Biochemist: The target is a serine hydrolase family protein from Actinomycetes, possibly just one domain of it: MTTATTPRRASIIHGYGATPDDHWFGWLAGRLRADGVPTTIPALPETLAPDPARWEETVRDQLGTPDEGSIVVAHSLGCLAVLRVLRSLPGQWRLGELVLVSGFVDRLPTLPDLDAFIGDGCDVTGLGDRIGRLMVLRSDADPVVPTGHTDRLARLLGVSPKVVPGAGHFLGSEGITSVPEVWEAIAA

The starting design is a 66-residue minibinder: MSEQERIIRRLWERYPEPKNPIESIAALAHIARELEAEGVEITDFDEFYEEFKEGYKEEFGKDFRL

Predicted starting complex, target first:
């Protein structure tokens, strides 16, 4: 007699200046929904003047209490918001899968106006132990996020980054309207 | 200044108004890469960027924001 599996559902968390309709988010949501996975891309508030507390509130409301069926995919500044929410959760939670695309926990020399949002980043110690499958994804050359920043995040989370050549910062304006590597990373 | 400027002006038409600083950084990086592919060597990025900003303002009447 097999037990019922935990129902899967996905959240896609965009970054600075983006909307739920940008880049590859709709493509990924379409693939997940076609597989029967309910998927939501919340619109984060004031994306051009982001406030850490408001972003964390929106992400926390979306994620609720995660479990083995929870899938979270985040991009850029959205990665930091997700990590902060996970760090803040009480109790013995688990998260089925986390994919962080062009993530960082360090201030960006290219975008000093985000220093107030980024602050001291996020202590991610131990978070990897609560996540069933964890992937950190980056391009070979990101004009916004130094690849060393994403490599540091990967090391702190206990994983090796997966490198996607030619993806830049994974923006639609860079021609990135799908990311098969993210789809492949999501639990089979 | 003439050949680099001509190439830059063609590329501006493809990126006339980035929506935010992330898109501006990505557009600039793309433009720099296309210049290099056409044989223009960028040896001083700060000098390139200042020249790019001046030309962009002359062409579009707007500041290029990074």
């Amino acid at each position: 007699m097999t037990t019922a599996t935990t129902p899967r559902r996905a959240s896609i968390i965009h970054g600075y200046g983006a909307t739920p309709d940008d880049h590859w988010f709709g493509w990924l949501a379409g693939r997940l929904r076609a597989d029967g996975v309910p998927t939501t891309i919340p619109a984060l508030p004031e994306t051009l003047a982001p406030d850490p507390a408001r972003w964390e509130e929106t992400v926390r409301d979306q994620l609720g209490t995660p479990d083995e069926g929870s899938i979270v995919v985040a991009h850029s500044l959205g990665c930091l918001a997700v990590l902060r929410v996970l760090r803040s959760l009480p109790g013995q939670w688990r998260l089925g899968e986390l994919v962080l695309v062009s993530g960082f926990v360090d201030r960006l020399p290219t975008l000093p106006d985000l220093d107030a949002f980024i602050g001291d980043g996020c202590d991610v110690t131990g978070l990897g132990d609560r996540i069933g499958r964890l992937m950190v994804l980056r391009s070979d050359a990101d004009p916004v996020v130094p690849t060393g920043h994403t490599d540091r995040l990967a090391r702190l989370l206990g994983v090796s980054p997966k490198v996607v050549p030619g993806a830049g910062h994974f923006l639609g304006s860079e021609g990135i309207t799908s990311v098969p590597e993210v789809w492949e990373a999501i639990a089979a | 200044m003439s050949e680099q400027e001509r190439i830059i002006r063609r590329l501006w038409e493809r990126y006339p108004e980035p929506k935010n600083p992330i898109e501006s950084i990505a557009a600039l990086a793309h433009i720099a890469r296309e210049l290099e592919a056409e044989g223009v060597e960028i040896t001083d990025f700060d000098e390139f960027y200042e020249e790019f900003k001046e030309g962009y303002k002359e062409e579009f009447g707007k500041d290029f924001r990074l």

Where do they meet?

Structural biologist: On a patch of target loops. From the binder's second helix, P21, I22, I25 and A29 cover a largely hydrophobic surface formed by target Y16, T110, L111, P143, V144 and L171. Binder E23 and A26 reach target S173 and E174, and binder N20, in the preceding loop, hydrogen-bonds to the backbone of target G17. All the structures and binding outcomes here are predictions, with no measurements behind them.

Biochemist: Binder I22 nestles against target Y16, L111, V144 and L171, and binder A26 against target E174. Is I22A+A26L predicted to bind more strongly?

Structural biologist: No, it appears to bind far more weakly, with no reliable pose. Losing hydrophobic bulk at 22 or crowding at 26 could each be responsible. The start remains the reference, the best design so far, on which each new one is built and judged.

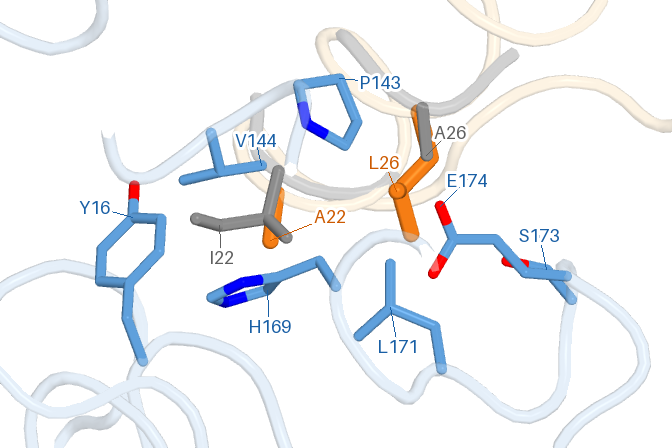
I22A+A26L laid onto the earlier pose near target Y16, V144, L171 and E174, with old side chains gray, new ones orange and target residues blue. These views use one predicted model apiece and draw its polar contacts as dashes; a bond that most other predictions lack is treated as absent in the text.

Biochemist: Binder E23 hydrogen-bonds to target S173, and binder A29 rests on target P143. What happens to binding with E23I+A29S?

Structural biologist: It is predicted to fall sharply, and the binder's placement becomes uncertain. Isoleucine cannot make that hydrogen bond, and serine may suit a proline ring less well, but their effects cannot be separated.

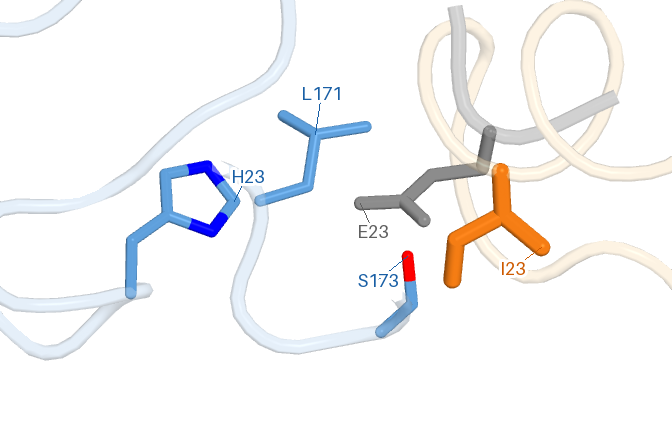
E23I laid onto the earlier pose beside target H23, L171 and S173.

Biochemist: E34, in the binder's second helix, has no lasting target contact. Does binding survive E34Q intact?

Structural biologist: Yes, and it is predicted to improve, so this becomes the reference. Q34 has no lasting contact either, and binder E23 loses its hydrogen bond to target S173. The contacts don't explain the gain, though they suggest that bond is dispensable.

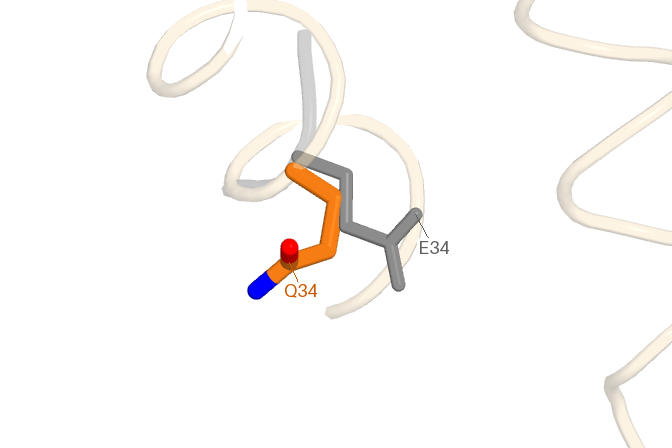
E34Q, with no target residue close enough to draw.

Biochemist: Y15, in a binder loop, grazes target S173 and E174, and binder P21 lies against target Y16. Does Y15L+P21L leave binding unchanged?

Structural biologist: No, predicted binding drops steeply. Binder L15 grazes only target S173, and binder L21 meets target L111. Binder N20 gains target Y16 and L48, but binder I22 loses target L171, and binder I25 loses target T110 and V144. The central hydrophobic packing may be loosened.

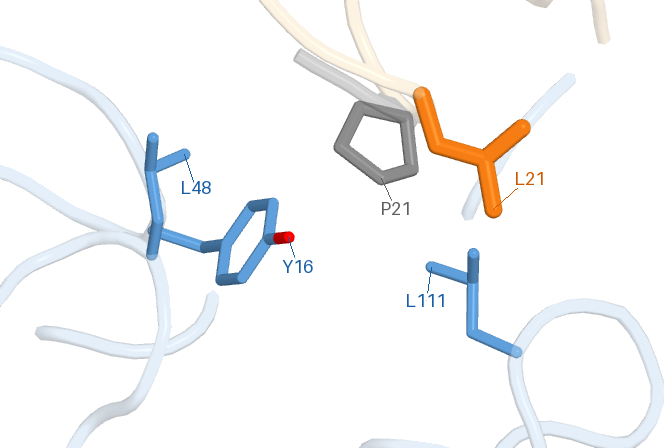
P21L with target Y16, L48 and L111.

Biochemist: In the reference, binder E23 only brushes target H23, L171 and S173, while binder I25 sits against target T110, L111, P143 and V144. Is E23Q+I25L predicted to bind more strongly?

Structural biologist: No, it appears much weaker. The pose shifts, binder Q23 brushes just target L171 and S173, and binder L25 lacks the contact with target P143. Leucine is isoleucine's size but branches differently, so shape may matter here, although E23Q could contribute.

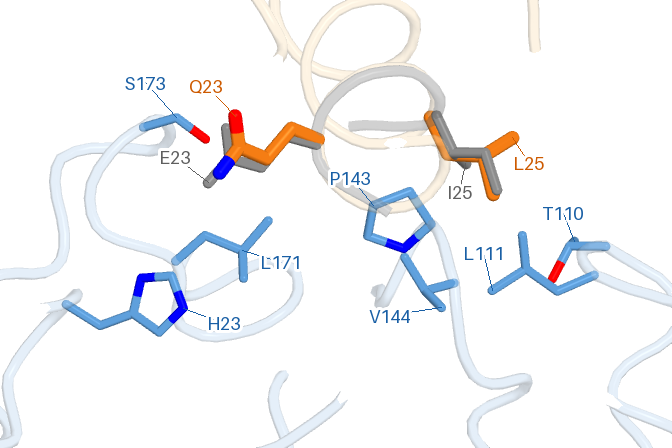
E23Q+I25L with target H23, T110, L111, P143, V144 and S173.

Biochemist: What happens with Y15T+I25M, which replaces the binder's lightly touching tyrosine and that same well-packed isoleucine?

Structural biologist: Computed binding goes down a long way, and no dependable pose emerges. Flexible methionine may fill the space less snugly than isoleucine, but the loop substitution clouds that reading.

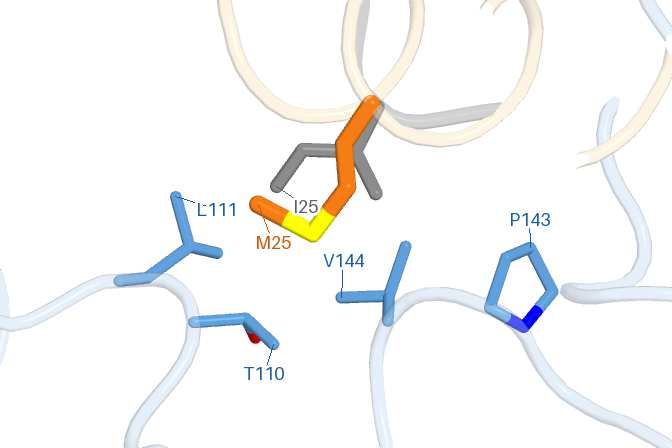
I25M with target T110, L111, P143 and V144.

Biochemist: Binder E23 skims the target around S173, and binder A26 leans on target E174. Does binding survive E23K+A26G intact?

Structural biologist: No, it is predicted to weaken greatly, leaving no trustworthy contacts to read. Glycine removes the contacting methyl group and may destabilize the helix, while the charge reversal could carry its own cost.

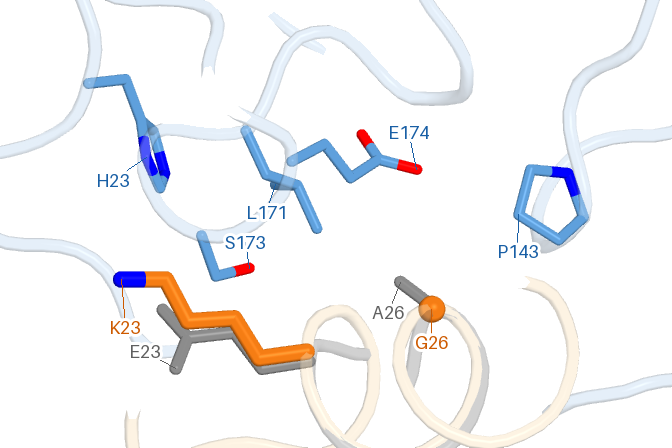
E23K+A26G laid onto the earlier pose near target H23, L171, S173 and E174.

Biochemist: K19, in the binder's loop, forms a salt bridge with target D22, and binder I25 spans target T110, L111, P143 and V144. Does K19H+I25F leave binding unchanged?

Structural biologist: No, modelled binding is far weaker. Binder H19 holds no steady contact, and binder F25 keeps only target T110 and L111. Histidine, shorter and mostly neutral, is probably a poor partner for the aspartate, and the phenyl ring may not fit where isoleucine does.

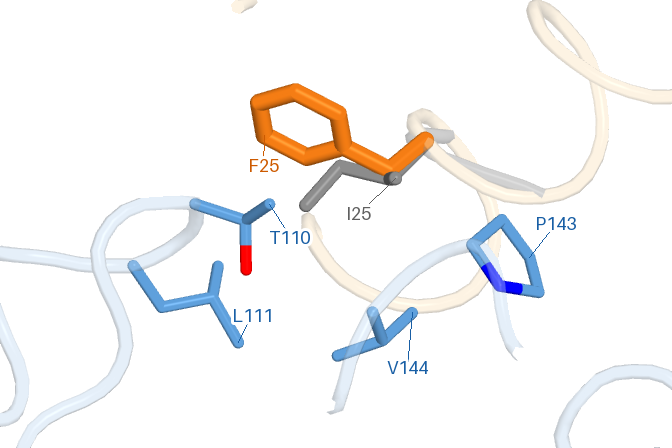
I25F with target T110, L111, P143 and V144.

Biochemist: Binder loop residues V40 and K62 make no consistent target contact. Is V40I+K62R predicted to bind more strongly?

Structural biologist: No, it appears comparable. Neither new residue engages the target, and both substitutions are conservative, which probably explains it. The E34Q design stays the reference.

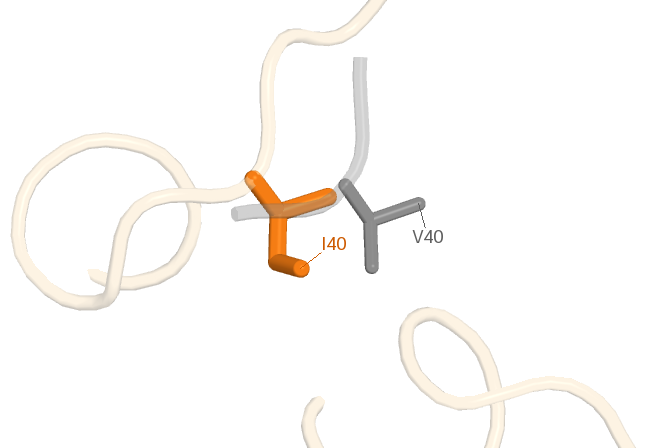
V40I, with no target residue close enough to draw.

Biochemist: Back to binder I22, among target Y16, L111, V144 and L171, and binder A26, beside target E174. What happens with I22Y+A26V?

Structural biologist: Binding is expected to drop heavily, and the pose is unresolved. Both side chains grow, so crowding is plausible, and valine also favors a helix less than alanine does.

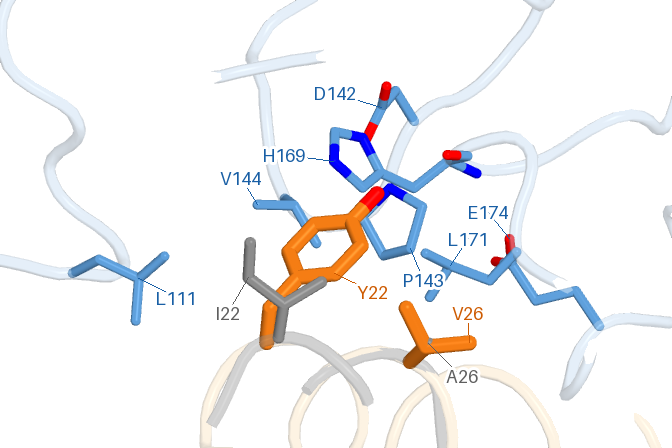
I22Y+A26V laid onto the earlier pose near target L111, P143, V144, L171 and E174.

Biochemist: K19R+I22V alters that same binder isoleucine and the lysine paired with target D22. Does binding survive intact?

Structural biologist: Yes, and the prediction improves. Binder R19 keeps the salt bridge, and binder V22 retains target Y16, V144 and L171 while losing L111. Arginine may pair better with the carboxylate, or valine may fit more easily while staying branched and hydrophobic. Neither can be credited alone, and both join E34Q in the reference.

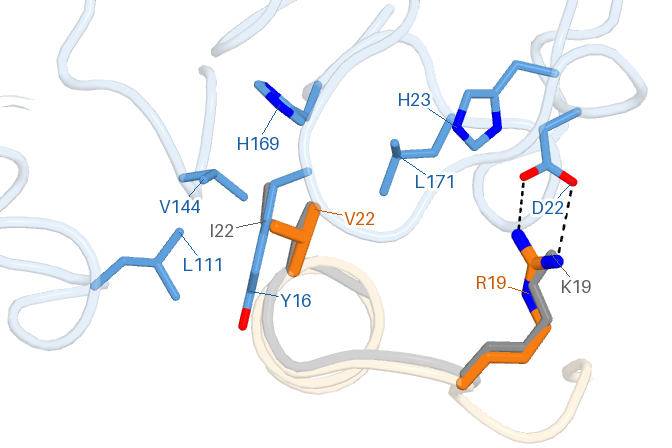
K19R+I22V with target Y16, D22, L111, V144 and L171.

Biochemist: Binder A26 still rests on target E174. Does A26K leave binding unchanged?

Structural biologist: No, predicted binding falls sharply. Instead of pairing with that glutamate, the lysine hydrogen-bonds to the backbone of target T110 and lies against target L111, in a different pose. This single substitution suggests that the original pose has little room for a long side chain there, even one of complementary charge.

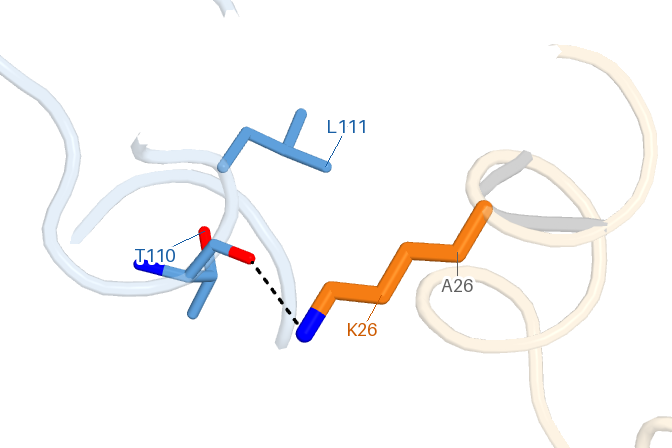
A26K near target T110 and L111, with the old binder laid onto the new pose.

Biochemist: In the reference, binder loop residue P16 sits against target S173. Is P16S predicted to bind more strongly?

Structural biologist: No, it appears to bind more weakly. Serine makes no persistent contact. The proline ring probably supplies a small packing surface and restrains the loop.

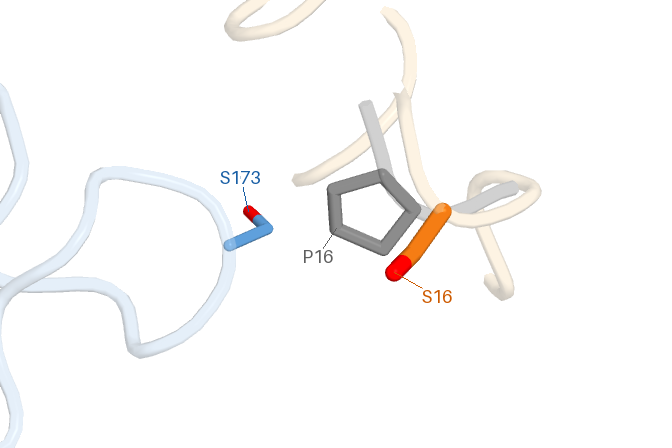
P16S with target S173.

Biochemist: Binder Y15 now also presses against target S173, with binder A26 on target E174. What happens with Y15L+A26Q?

Structural biologist: Binding is computed to go down greatly, with no convincing pose. Glutamine may be too large at 26, though Y15L also appears in another much weaker prediction and could share the blame.

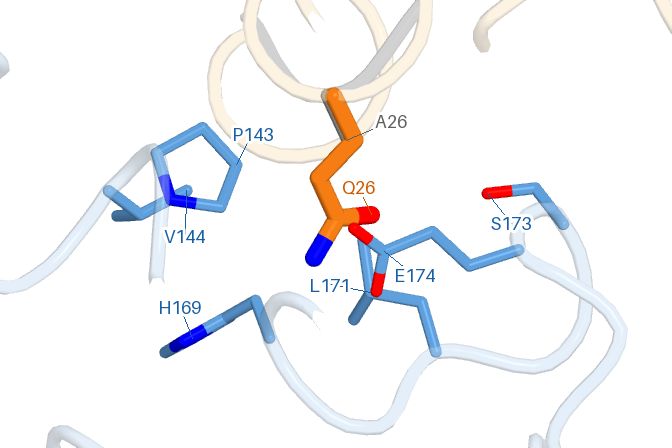
A26Q laid onto the earlier pose near target P143, L171, S173 and E174.

Biochemist: With binder Y15 on target S173 and binder P21 on target Y16, does binding survive Y15N+P21T intact?

Structural biologist: Yes, and it is predicted to improve, making this the reference. Binder N15 only grazes target S173, binder T21 and V22 both contact target L111, and binder N20 gains target Y16 and L48. Y15L+P21L shows similar gains at 20 and 21, so those alone are insufficient. Here binder I25 keeps its packing, which may be the difference, although this design also carries K19R+I22V.

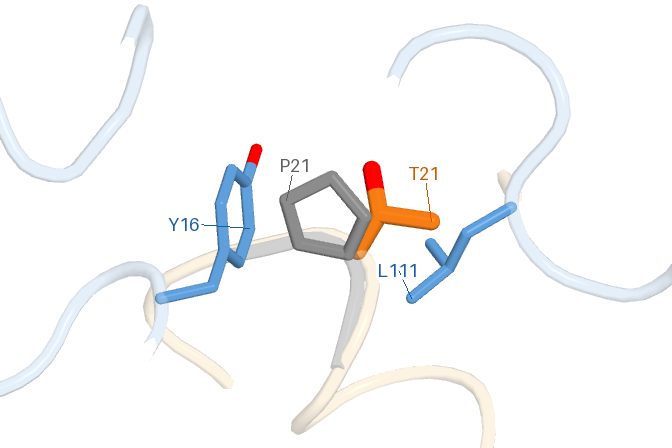
P21T with target Y16 and L111.

Biochemist: Which design comes out best overall?

Structural biologist: That one, Y15N+K19R+P21T+I22V+E34Q. It has a confidently modelled interface and is predicted to bind far better than the start: MSEQERIIRRLWERNPEPRNTVESIAALAHIARQLEAEGVEITDFDEFYEEFKEGYKEEFGKDFRL

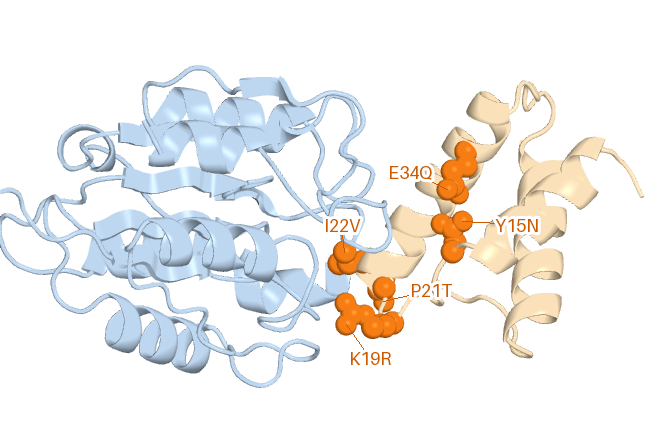
The final complex, with the target pale blue, the binder pale orange and side chains that differ from the start as orange spheres.

Biochemist: So what does this target want from a binder?

Structural biologist: The predictions favor compact, branched hydrophobic residues at the center: valine at binder position 22 against target Y16, L111 and V144, and isoleucine at 25 against target T110, L111, P143 and V144. Beside them they favor alanines at 26 and 29, facing target E174 and P143, with binder H30 also resting on E174.

In the binder's loop, they favor proline at 16 on target S173, a long positive side chain at 19 for target D22, and the retained asparagine at 20 for the target's G17 backbone. Asparagine at 15 and threonine at 21 help as a pair, and glutamine at 34 helps without steady contact.

They argue against replacing binder A26, I25 or P16, and against alanine or tyrosine at 22. Designs that replace binder E23 also fare poorly. Only A26K and P16S are isolated, however, so the other warnings rest on paired substitutions.